Side-chain swaps in an antibody Fv against a peptidyl-prolyl cis-trans isomerase

Target isomerase: MEEPDRKRSRTSSEHTEETAELPKGWEKRMSRSNQFYYFNVFTGRSQWERPTKPADPAQANLKEVHCAHLLVKHIGSRRPSSWRSDVITRSKEEARNILIGYKKQIEEASDKRTKLKELAKEFSDCSSAKRGGDLGTFGRRQMQKQFEDAAFSLKVGQLSDIVETDSGLHLIYRLG

Starting Fv: VH: EVQLQQSGPELVKPGASVKISCKASGYMFKLYTMNWMKQSPEKSLEWIGEIDPWIGKTTDNQKFKAKATLTVDKSSSTAYMQLKSLTSEDSAVYYCARDSGEYWGQGTSVTVSS VL: DIVLTQSPASLAVSLGQRATISCRASESLRRLDVNLVQWYQQKPGQPPKVLIYAASKLESGVPARFSGSGSGTDFSLNIHPVEEDDIAMYFCQQYLHKRLTFGGGTKLEIK

Predicted starting complex, target first:
Amino acid sequence: MEEPDRKRSRTSSEHTEETAELPKGWEKRMSRSNQFYYFNVFTGRSQWERPTKPADPAQANLKEVHCAHLLVKHIGSRRPSSWRSDVITRSKEEARNILIGYKKQIEEASDKRTKLKELAKEFSDCSSAKRGGDLGTFGRRQMQKQFEDAAFSLKVGQLSDIVETDSGLHLIYRLG
Amino acid sequence: EVQLQQSGPELVKPGASVKISCKASGYMFKLYTMNWMKQSPEKSLEWIGEIDPWIGKTTDNQKFKAKATLTVDKSSSTAYMQLKSLTSEDSAVYYCARDSGEYWGQGTSVTVSS
Amino acid sequence: DIVLTQSPASLAVSLGQRATISCRASESLRRLDVNLVQWYQQKPGQPPKVLIYAASKLESGVPARFSGSGSGTDFSLNIHPVEEDDIAMYFCQQYLHKRLTFGGGTKLEIK
Repeated sequence: MEEPDRKRSRTSSEHTEETAELPKGWEKRMSRSNQFYYFNVFTGRSQWERPTKPADPAQANLKEVHCAHLLVKHIGSRRPSSWRSDVITRSKEEARNILIGYKKQIEEASDKRTKLKELAKEFSDCSSAKRGGDLGTFGRRQMQKQFEDAAFSLKVGQLSDIVETDSGLHLIYRLG
Repeated sequence: EVQLQQSGPELVKPGASVKISCKASGYMFKLYTMNWMKQSPEKSLEWIGEIDPWIGKTTDNQKFKAKATLTVDKSSSTAYMQLKSLTSEDSAVYYCARDSGEYWGQGTSVTVSS
Repeated sequence: DIVLTQSPASLAVSLGQRATISCRASESLRRLDVNLVQWYQQKPGQPPKVLIYAASKLESGVPARFSGSGSGTDFSLNIHPVEEDDIAMYFCQQYLHKRLTFGGGTKLEIK
């Protein structure tokens, strides 16, 4: 399934960029519903939004990644409890704001890997917190789709944007 | 693709023990809690307890604390529930379910008969 | 434990009509703007299958003729129009606390 998840469209007045050449490694394709989308030739991911950066050829044919993560659950999580709390009460917006703060701390740290490990050990709502958020190595079709897509698009040493899954909100860091 | 495959039906004598397995596939087993439910012949559902596969911690319904023991084998992605000191009151269908019940095993019928 | 009381215990409805099943909780299941209630369908010889979560959100792959409503302590599952494939038991379940509890079930039959 190459088509991205549906989103509400935005009206754009940037018509001149619609004919500009795509960043390297992206292809414009037509869905079965006759809508254009953008395909990353190296990762196989698709999206509705026009990409602004070249696709990374080093991610072609990745079979497995080694990642760590920090999960903040919220009341809308499918299981709103964790090793930290029998009842998660924070809103999704509060969870997002918490992760924005952690993301800033990690990005500003001289050793991002160690900073993520420290924050995950204390604050992650995933039981991988016991290992500093280290999930080990996993392949495709093992994680929720949103998590998989983000994880497989990262370079080694890169931290993701905030990723939403049914479990909650995540920061994902590629260790290998 | 998430699948929870439970072990087959059990016919046992009163006083015996039975161990039911629930083999998970299609997801990372250790990232989700495994919950166990009992469904009696009147079709009521009761929560037995949960186990966190990563840390091995259980949370049990007090009603079942002396009856059921929950364990996991992370290497085989399998959760287990052992029921001991069986009586006719334990005759039921038992289910494993991931987290809050978004995926269920097919059920294991346990019949306790003299 | 949070007690869930379903009514009716049994319901017979003509094809094409509306079936409404009620679930009342012994305490509020609402936290902020989320109601932590699931609805299940269970056909004979099968495990329960989630239809609705968060009181009103439709599970992927479930037909739109199923809907959930309610807040706080009072919740309803609606099926409209009722089809023959809907003959089943239906359960509500709370997941506000990790200690899960279920309603007693409602048997839906076709008149």

The site centred on a target loop containing I75, R78, R79, P80 and D86. Target R79 formed a salt bridge with VH E50, while target R78 was held by VL Q38, Y53 and E59. Elsewhere, VH M28, L31 and W54 covered a surface including target S127, L135, F138 and M143. Antibody residues are marked VH or VL, and each chain is numbered sequentially. Nothing here was measured; all structures and outcomes are predictions.

1. VL L32G, D33N and K98R were made in the starting design, the current lead at that point. Predicted binding was far weaker. VL L32 had rested against target S91, and VL K98 had engaged target R79, S81 and D86. The variant could not be placed reliably, so its contacts are unknown. Glycine removes a packing side chain and can loosen a loop, but no single swap could be blamed.

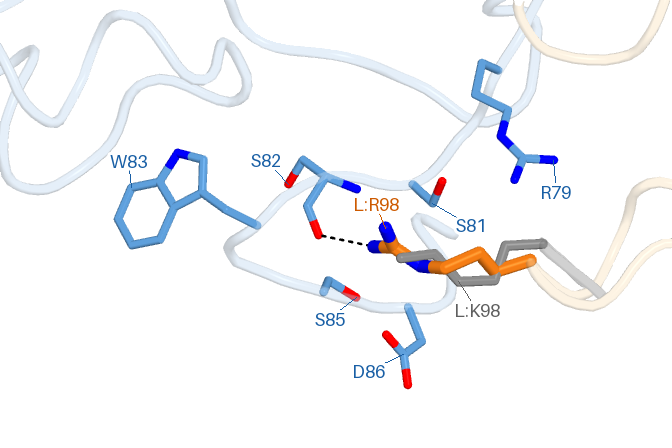
VL K98R near target R79, S81 and D86, with the old side chain gray, the new one orange and target residues blue. In every panel, a dashed line is a polar contact in that particular model; the text follows the consensus of the predictions, so the two can differ.

2. With VH I55V, VL Y95W and VL L96Y, computed binding went down sharply. The tryptophan kept the tyrosine's packing against target P80 and also reached R78 and R79, while the other new side chains made little or no contact. VH D99 gained a salt bridge to target R79, but VH Y32 and S100 lost their hydrogen bonds to target Q144 and R78. The larger rings may have shifted the fit across the site.

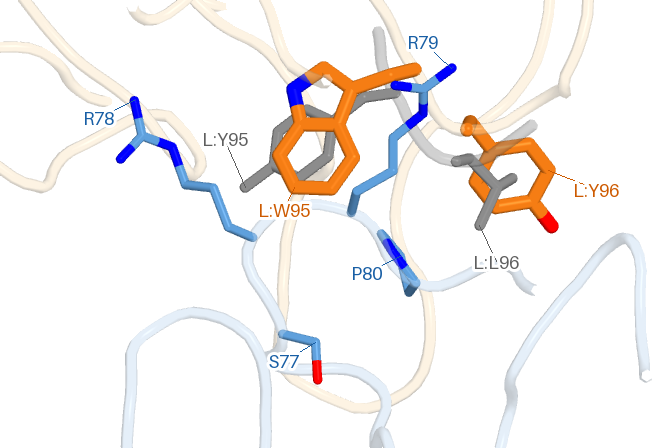
VL Y95W and L96Y beside target S77, R78, R79 and P80.

3. The swaps VH Y27I, VL L32W and VL L100F proved far inferior by the score. VL L32 had lain against target S91, whereas VH Y27 and VL L100 had only grazed target Q142 and R79, respectively. No dependable complex emerged, leaving crowding by the new aromatic rings as just one possibility.

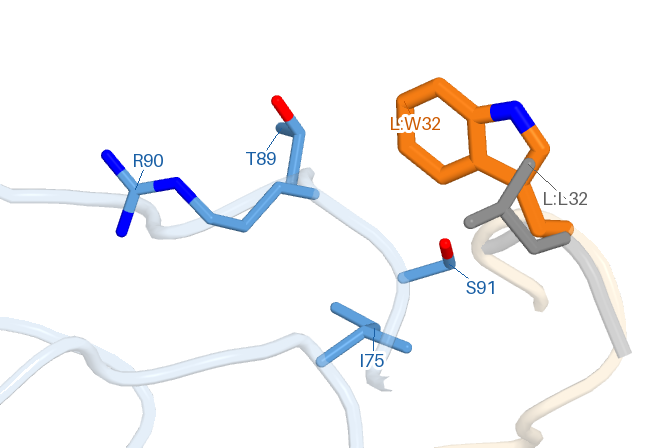
VL L32W, overlaid on the current lead's pose, with target I75, T89, R90 and S91.

4. After VH N35F, VH D99L and VL L36S, the modelled interface deteriorated greatly. VH D99 had packed against target R79, with VH N35 at its edge, and neither replacement held a steady contact. The Fv adopted a different pose, in which VL S36 brushed target Q142 where the leucine had brushed I75 and P80. Replacing polar groups near an arginine with hydrophobic ones may have disfavored the original arrangement.

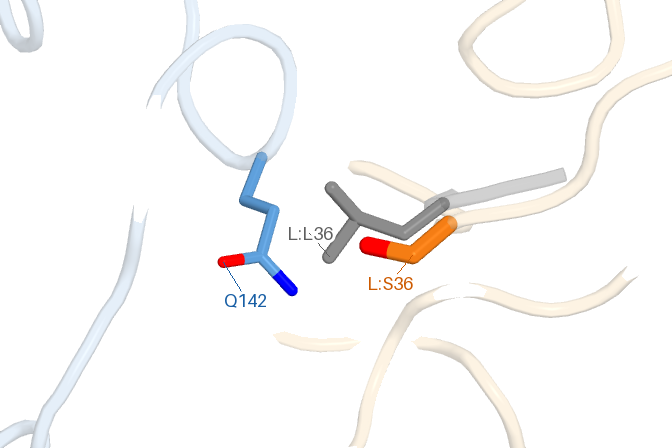
VL L36S near target Q142, with the old binder overlaid on the new pose.

5. This trial combined VH L31I, VH Y32F and VL L36R, and predicted binding was much weaker. VH L31 had covered target L135 and M143, and VH Y32 had hydrogen-bonded to target Q144. The variant's placement was uncertain. Plausibly, phenylalanine lacked a useful hydroxyl, and the arginine brought unwelcome positive charge toward the target's basic loop.

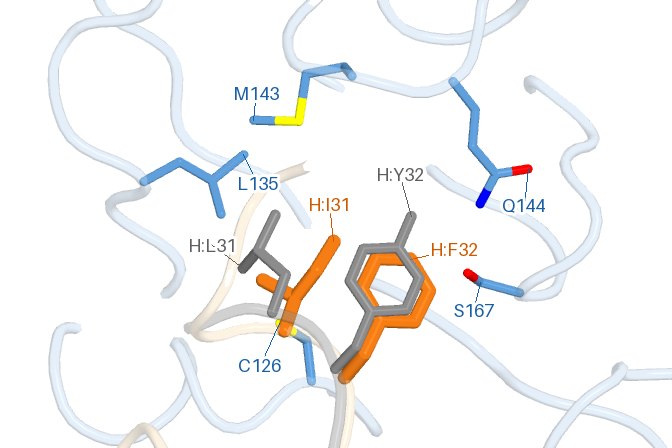
VH L31I and Y32F, overlaid on the current lead's pose, with target L135, M143 and Q144.

6. VH T33E, I55W and D99Y left computed binding about level, and the current lead was kept. VH E33 formed a salt bridge with target R79, against which VH Y99 packed as the aspartate had. VH W55 turned a marginal contact into packing against target K130 and R131 and a hydrogen bond to the S127 backbone. Meanwhile, VL K98 lost its backbone hydrogen bond to target R79 and sat near that residue's like charge, which may have offset the gains.

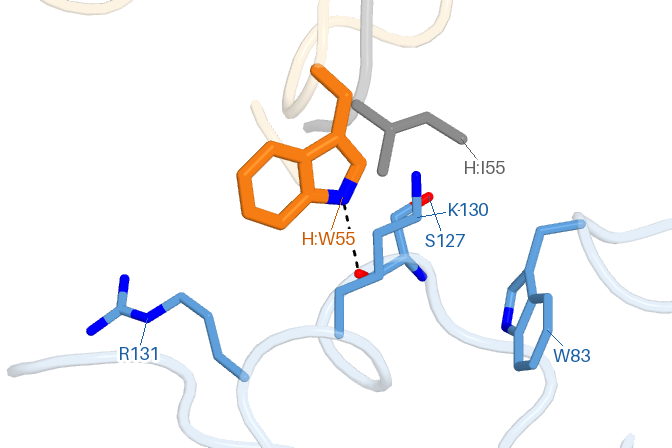
VH I55W among target W83, S127, K130 and R131.

7. Next came VH S100Q, VL Y95E and VL L100Y, a combination far inferior by the score. VH S100 had hydrogen-bonded to the backbone of target R78, and VL Y95 had lain against target P80. No trustworthy pose was found. An aromatic face suits proline's ring, so glutamate was probably a poor substitute, though the other swaps also added bulk near the target loop.

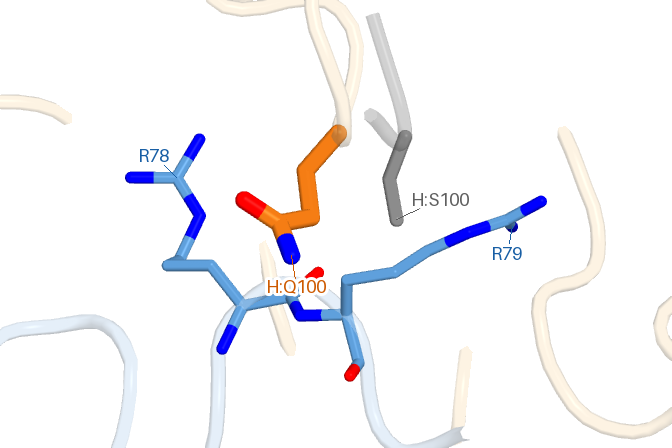
VH S100Q, overlaid on the current lead's pose, with target R78 and R79.

8. VH L31G, VH E50Q and VL L100T sent computed binding steeply down. Glycine removed the side chain that had covered target L135 and M143, and glutamine removed the charge that had paired with target R79. Either loss could have mattered, but the model settled on no clear complex to distinguish them.

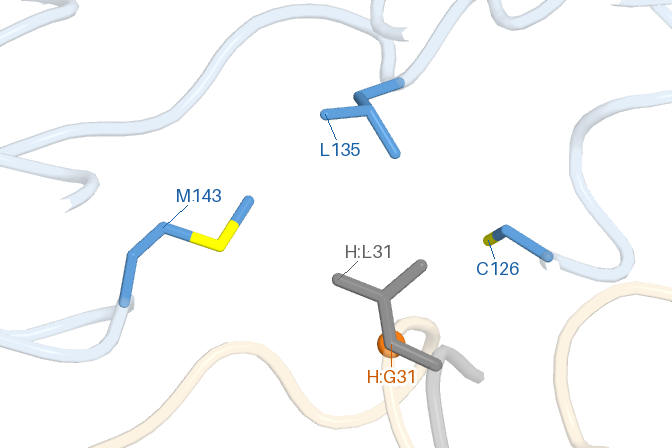
VH L31G beside target C126, L135 and M143.

9. When VH Y27F, VH E50R and VL Y53F were introduced, predicted binding became far weaker. VL Y53 had packed against target R78, a role phenylalanine could in principle fill. The likelier culprit was VH E50R, which put a positive charge in place of the acidic partner of target R79. Without a reliable pose, this remained an inference.

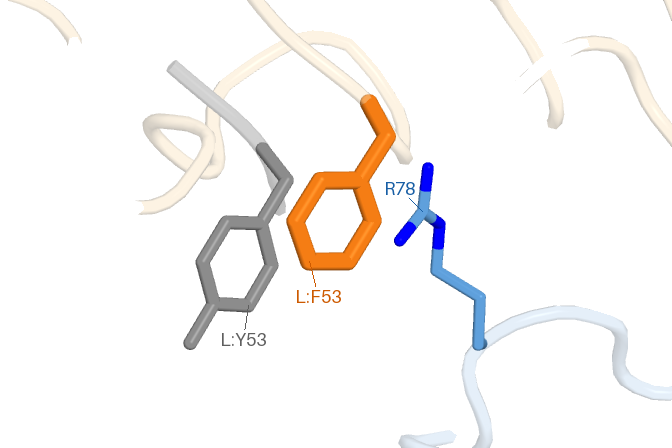
VL Y53F next to target R78.

10. With VH E102D, VL H97L and VL K98R, predicted binding was stronger, and this variant became the current lead. The first two positions stayed at the fringe of the interface. VL R98 kept the lysine's backbone hydrogen bond to target R79 and salt bridge to D86, and traded packing against target S81 for hydrogen bonds to the S82 and S85 backbones. Arginine's broad guanidinium group suits a loop offering several carbonyls, making it a plausible source of the gain. However, it was not tested alone, and it had not rescued trial 1.

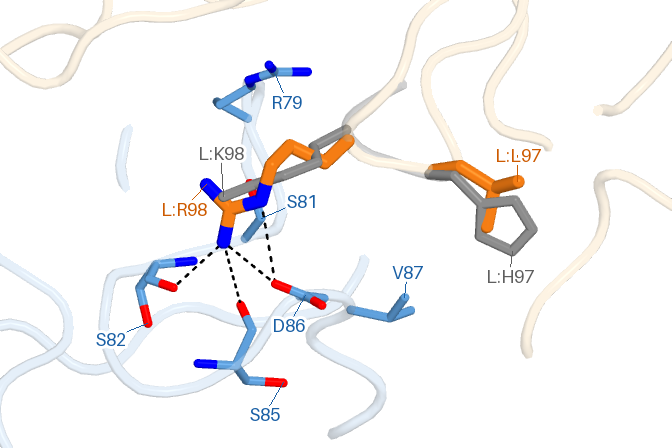
VL K98R and H97L with target R79, S82, S85, D86 and V87.

11. VH M28W, VH S100E and VL L100S, made in the new lead, were far inferior by the score. VH M28 had fitted against target F138, Q142 and M143, and VH S100 had bonded to the target R78 backbone. The variant had no convincing placement. Rigid tryptophan may not have fitted where flexible methionine did, and glutamate may have been too large for the serine's place.

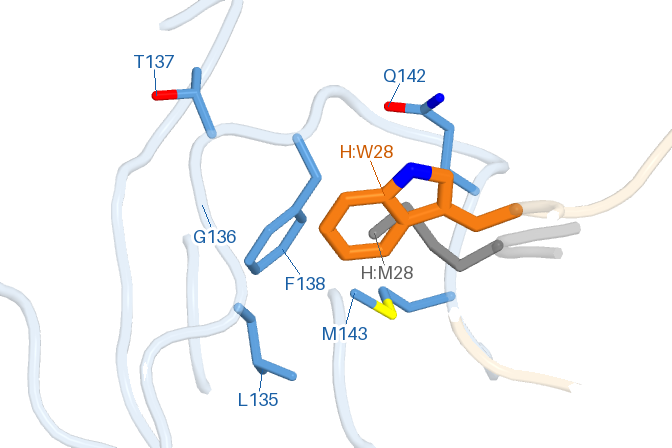
VH M28W beside target L135, F138, Q142 and M143.

12. VH W54F and S100D were joined by the reversal VL R98K, and computed binding went down heavily. VH W54 had spanned target S127, S128, R131 and L135. The swaps shrank that ring, replaced the serine bonded to target R78, and removed the arginine that had reached target S82 and S85. With the new pose unresolved, their effects could not be separated.

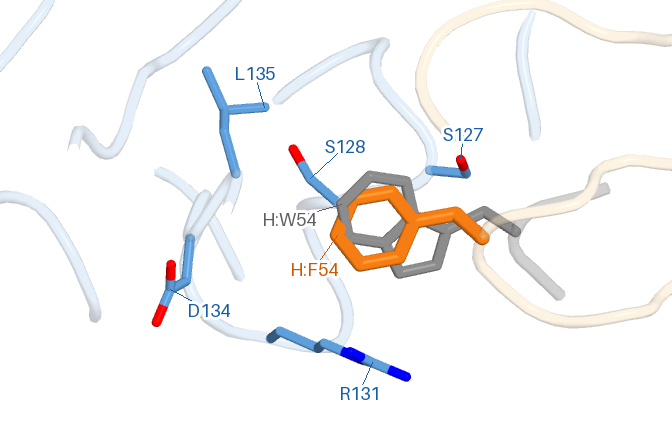
VH W54F with target S127, S128, R131 and L135.

13. For VH D52K, VH S100E and VL Y53H, predicted binding was much weaker. VH D52 had hydrogen-bonded to target S127, and the other two residues had contacted target R78. No credible complex was obtained. Lysine may have been repelled by target K130 and R131, which lie close to S127.

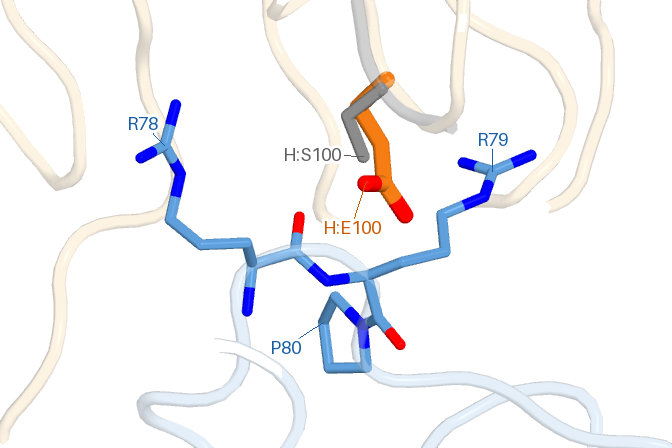
VH S100E, overlaid on the current lead's pose, with target R78, R79 and P80.

14. Following VH T33A, G56E and T58I, the modelled interface improved, and all three swaps passed into the current lead. VH A33 packed against target R79, which threonine had only skimmed, perhaps because the smaller side chain allowed a closer approach. VH positions 56 and 58 had no stable target contact before or after. Hydrogen bonds from VH N35 and VL R98 to target R79 were lost, and the two arginines lay close together, so the contacts did not fully explain the gain.

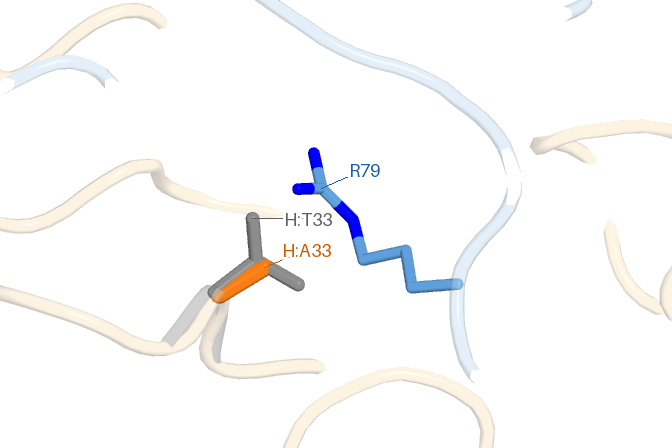
VH T33A next to target R79.

15. VH M28I, VL V34T and VL Y95G made the modelled interface deteriorate severely. VH I28 still packed against target F138, Q142 and M143 but lacked methionine's backbone hydrogen bond to Q142. VL T34 kept target I75 but lost G76, and VL G95 no longer reached target P80. The VH Y32 bond to target Q144 and the VL R98 salt bridge to target D86 also vanished, suggesting a wider loosening.

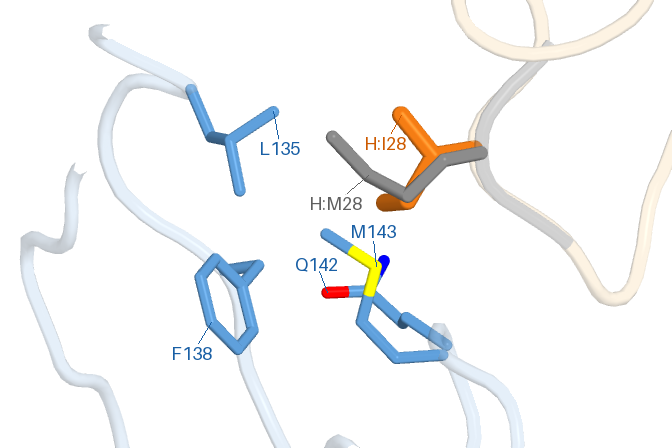
VH M28I beside target L135, F138, Q142 and M143.

16. With VH W54F, VH S100A and VL S56N, predicted binding was essentially unchanged, and the swaps were not kept. VH F54 retained target S127, S128 and R131 but lost L135. VH A100 packed against target R79, which the serine by then only grazed, and VL position 56 stayed out of contact. VL R98 regained its backbone bond to target R79, while VL Q38 lost its bond to target R78. This result suggested that VH W54F alone did not explain trial 12.

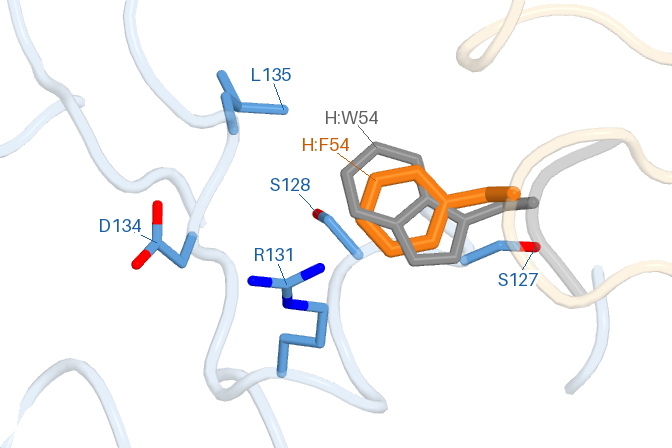
VH W54F among target S127, S128, R131, D134 and L135.

The best design came from trial 14 and was superior to the start by the score. It carried VH T33A, G56E, T58I and E102D, with VL H97L and K98R.

Final Fv: VH: EVQLQQSGPELVKPGASVKISCKASGYMFKLYAMNWMKQSPEKSLEWIGEIDPWIEKITDNQKFKAKATLTVDKSSSTAYMQLKSLTSEDSAVYYCARDSGDYWGQGTSVTVSS VL: DIVLTQSPASLAVSLGQRATISCRASESLRRLDVNLVQWYQQKPGQPPKVLIYAASKLESGVPARFSGSGSGTDFSLNIHPVEEDDIAMYFCQQYLLRRLTFGGGTKLEIK

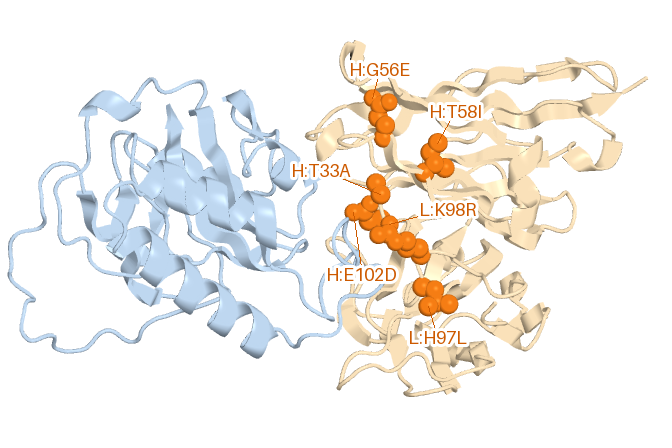
The final complex, with the target pale blue, the binder pale orange and side chains that differ from the start as orange spheres.

Around the target's basic loop, the predictions favor well-placed acids and aromatic rings: VH E50 for target R79, VL E59 and Y53 for target R78, and VL Y95 for target P80. They also favor designs with arginine at VL 98, reaching target D86 and nearby backbone, and a small residue at VH 33. On the neighboring surface, they favor hydrophobic VH M28 and L31 over target L135, F138 and M143, an aromatic ring at VH 54, and hydrogen bonds from VH Y32 and D52 to target Q144 and S127.

The predictions disfavor combinations that removed or reversed the charge at VH 50 or 52, enlarged VH 100, or replaced VH M28, VH L31 or VL Y95. Every variant altering VL L32, L36 or L100 also fared badly, despite their modest contacts. Because swaps always came in groups, these preferences are inferences, and extra contacts did not by themselves ensure stronger predicted binding.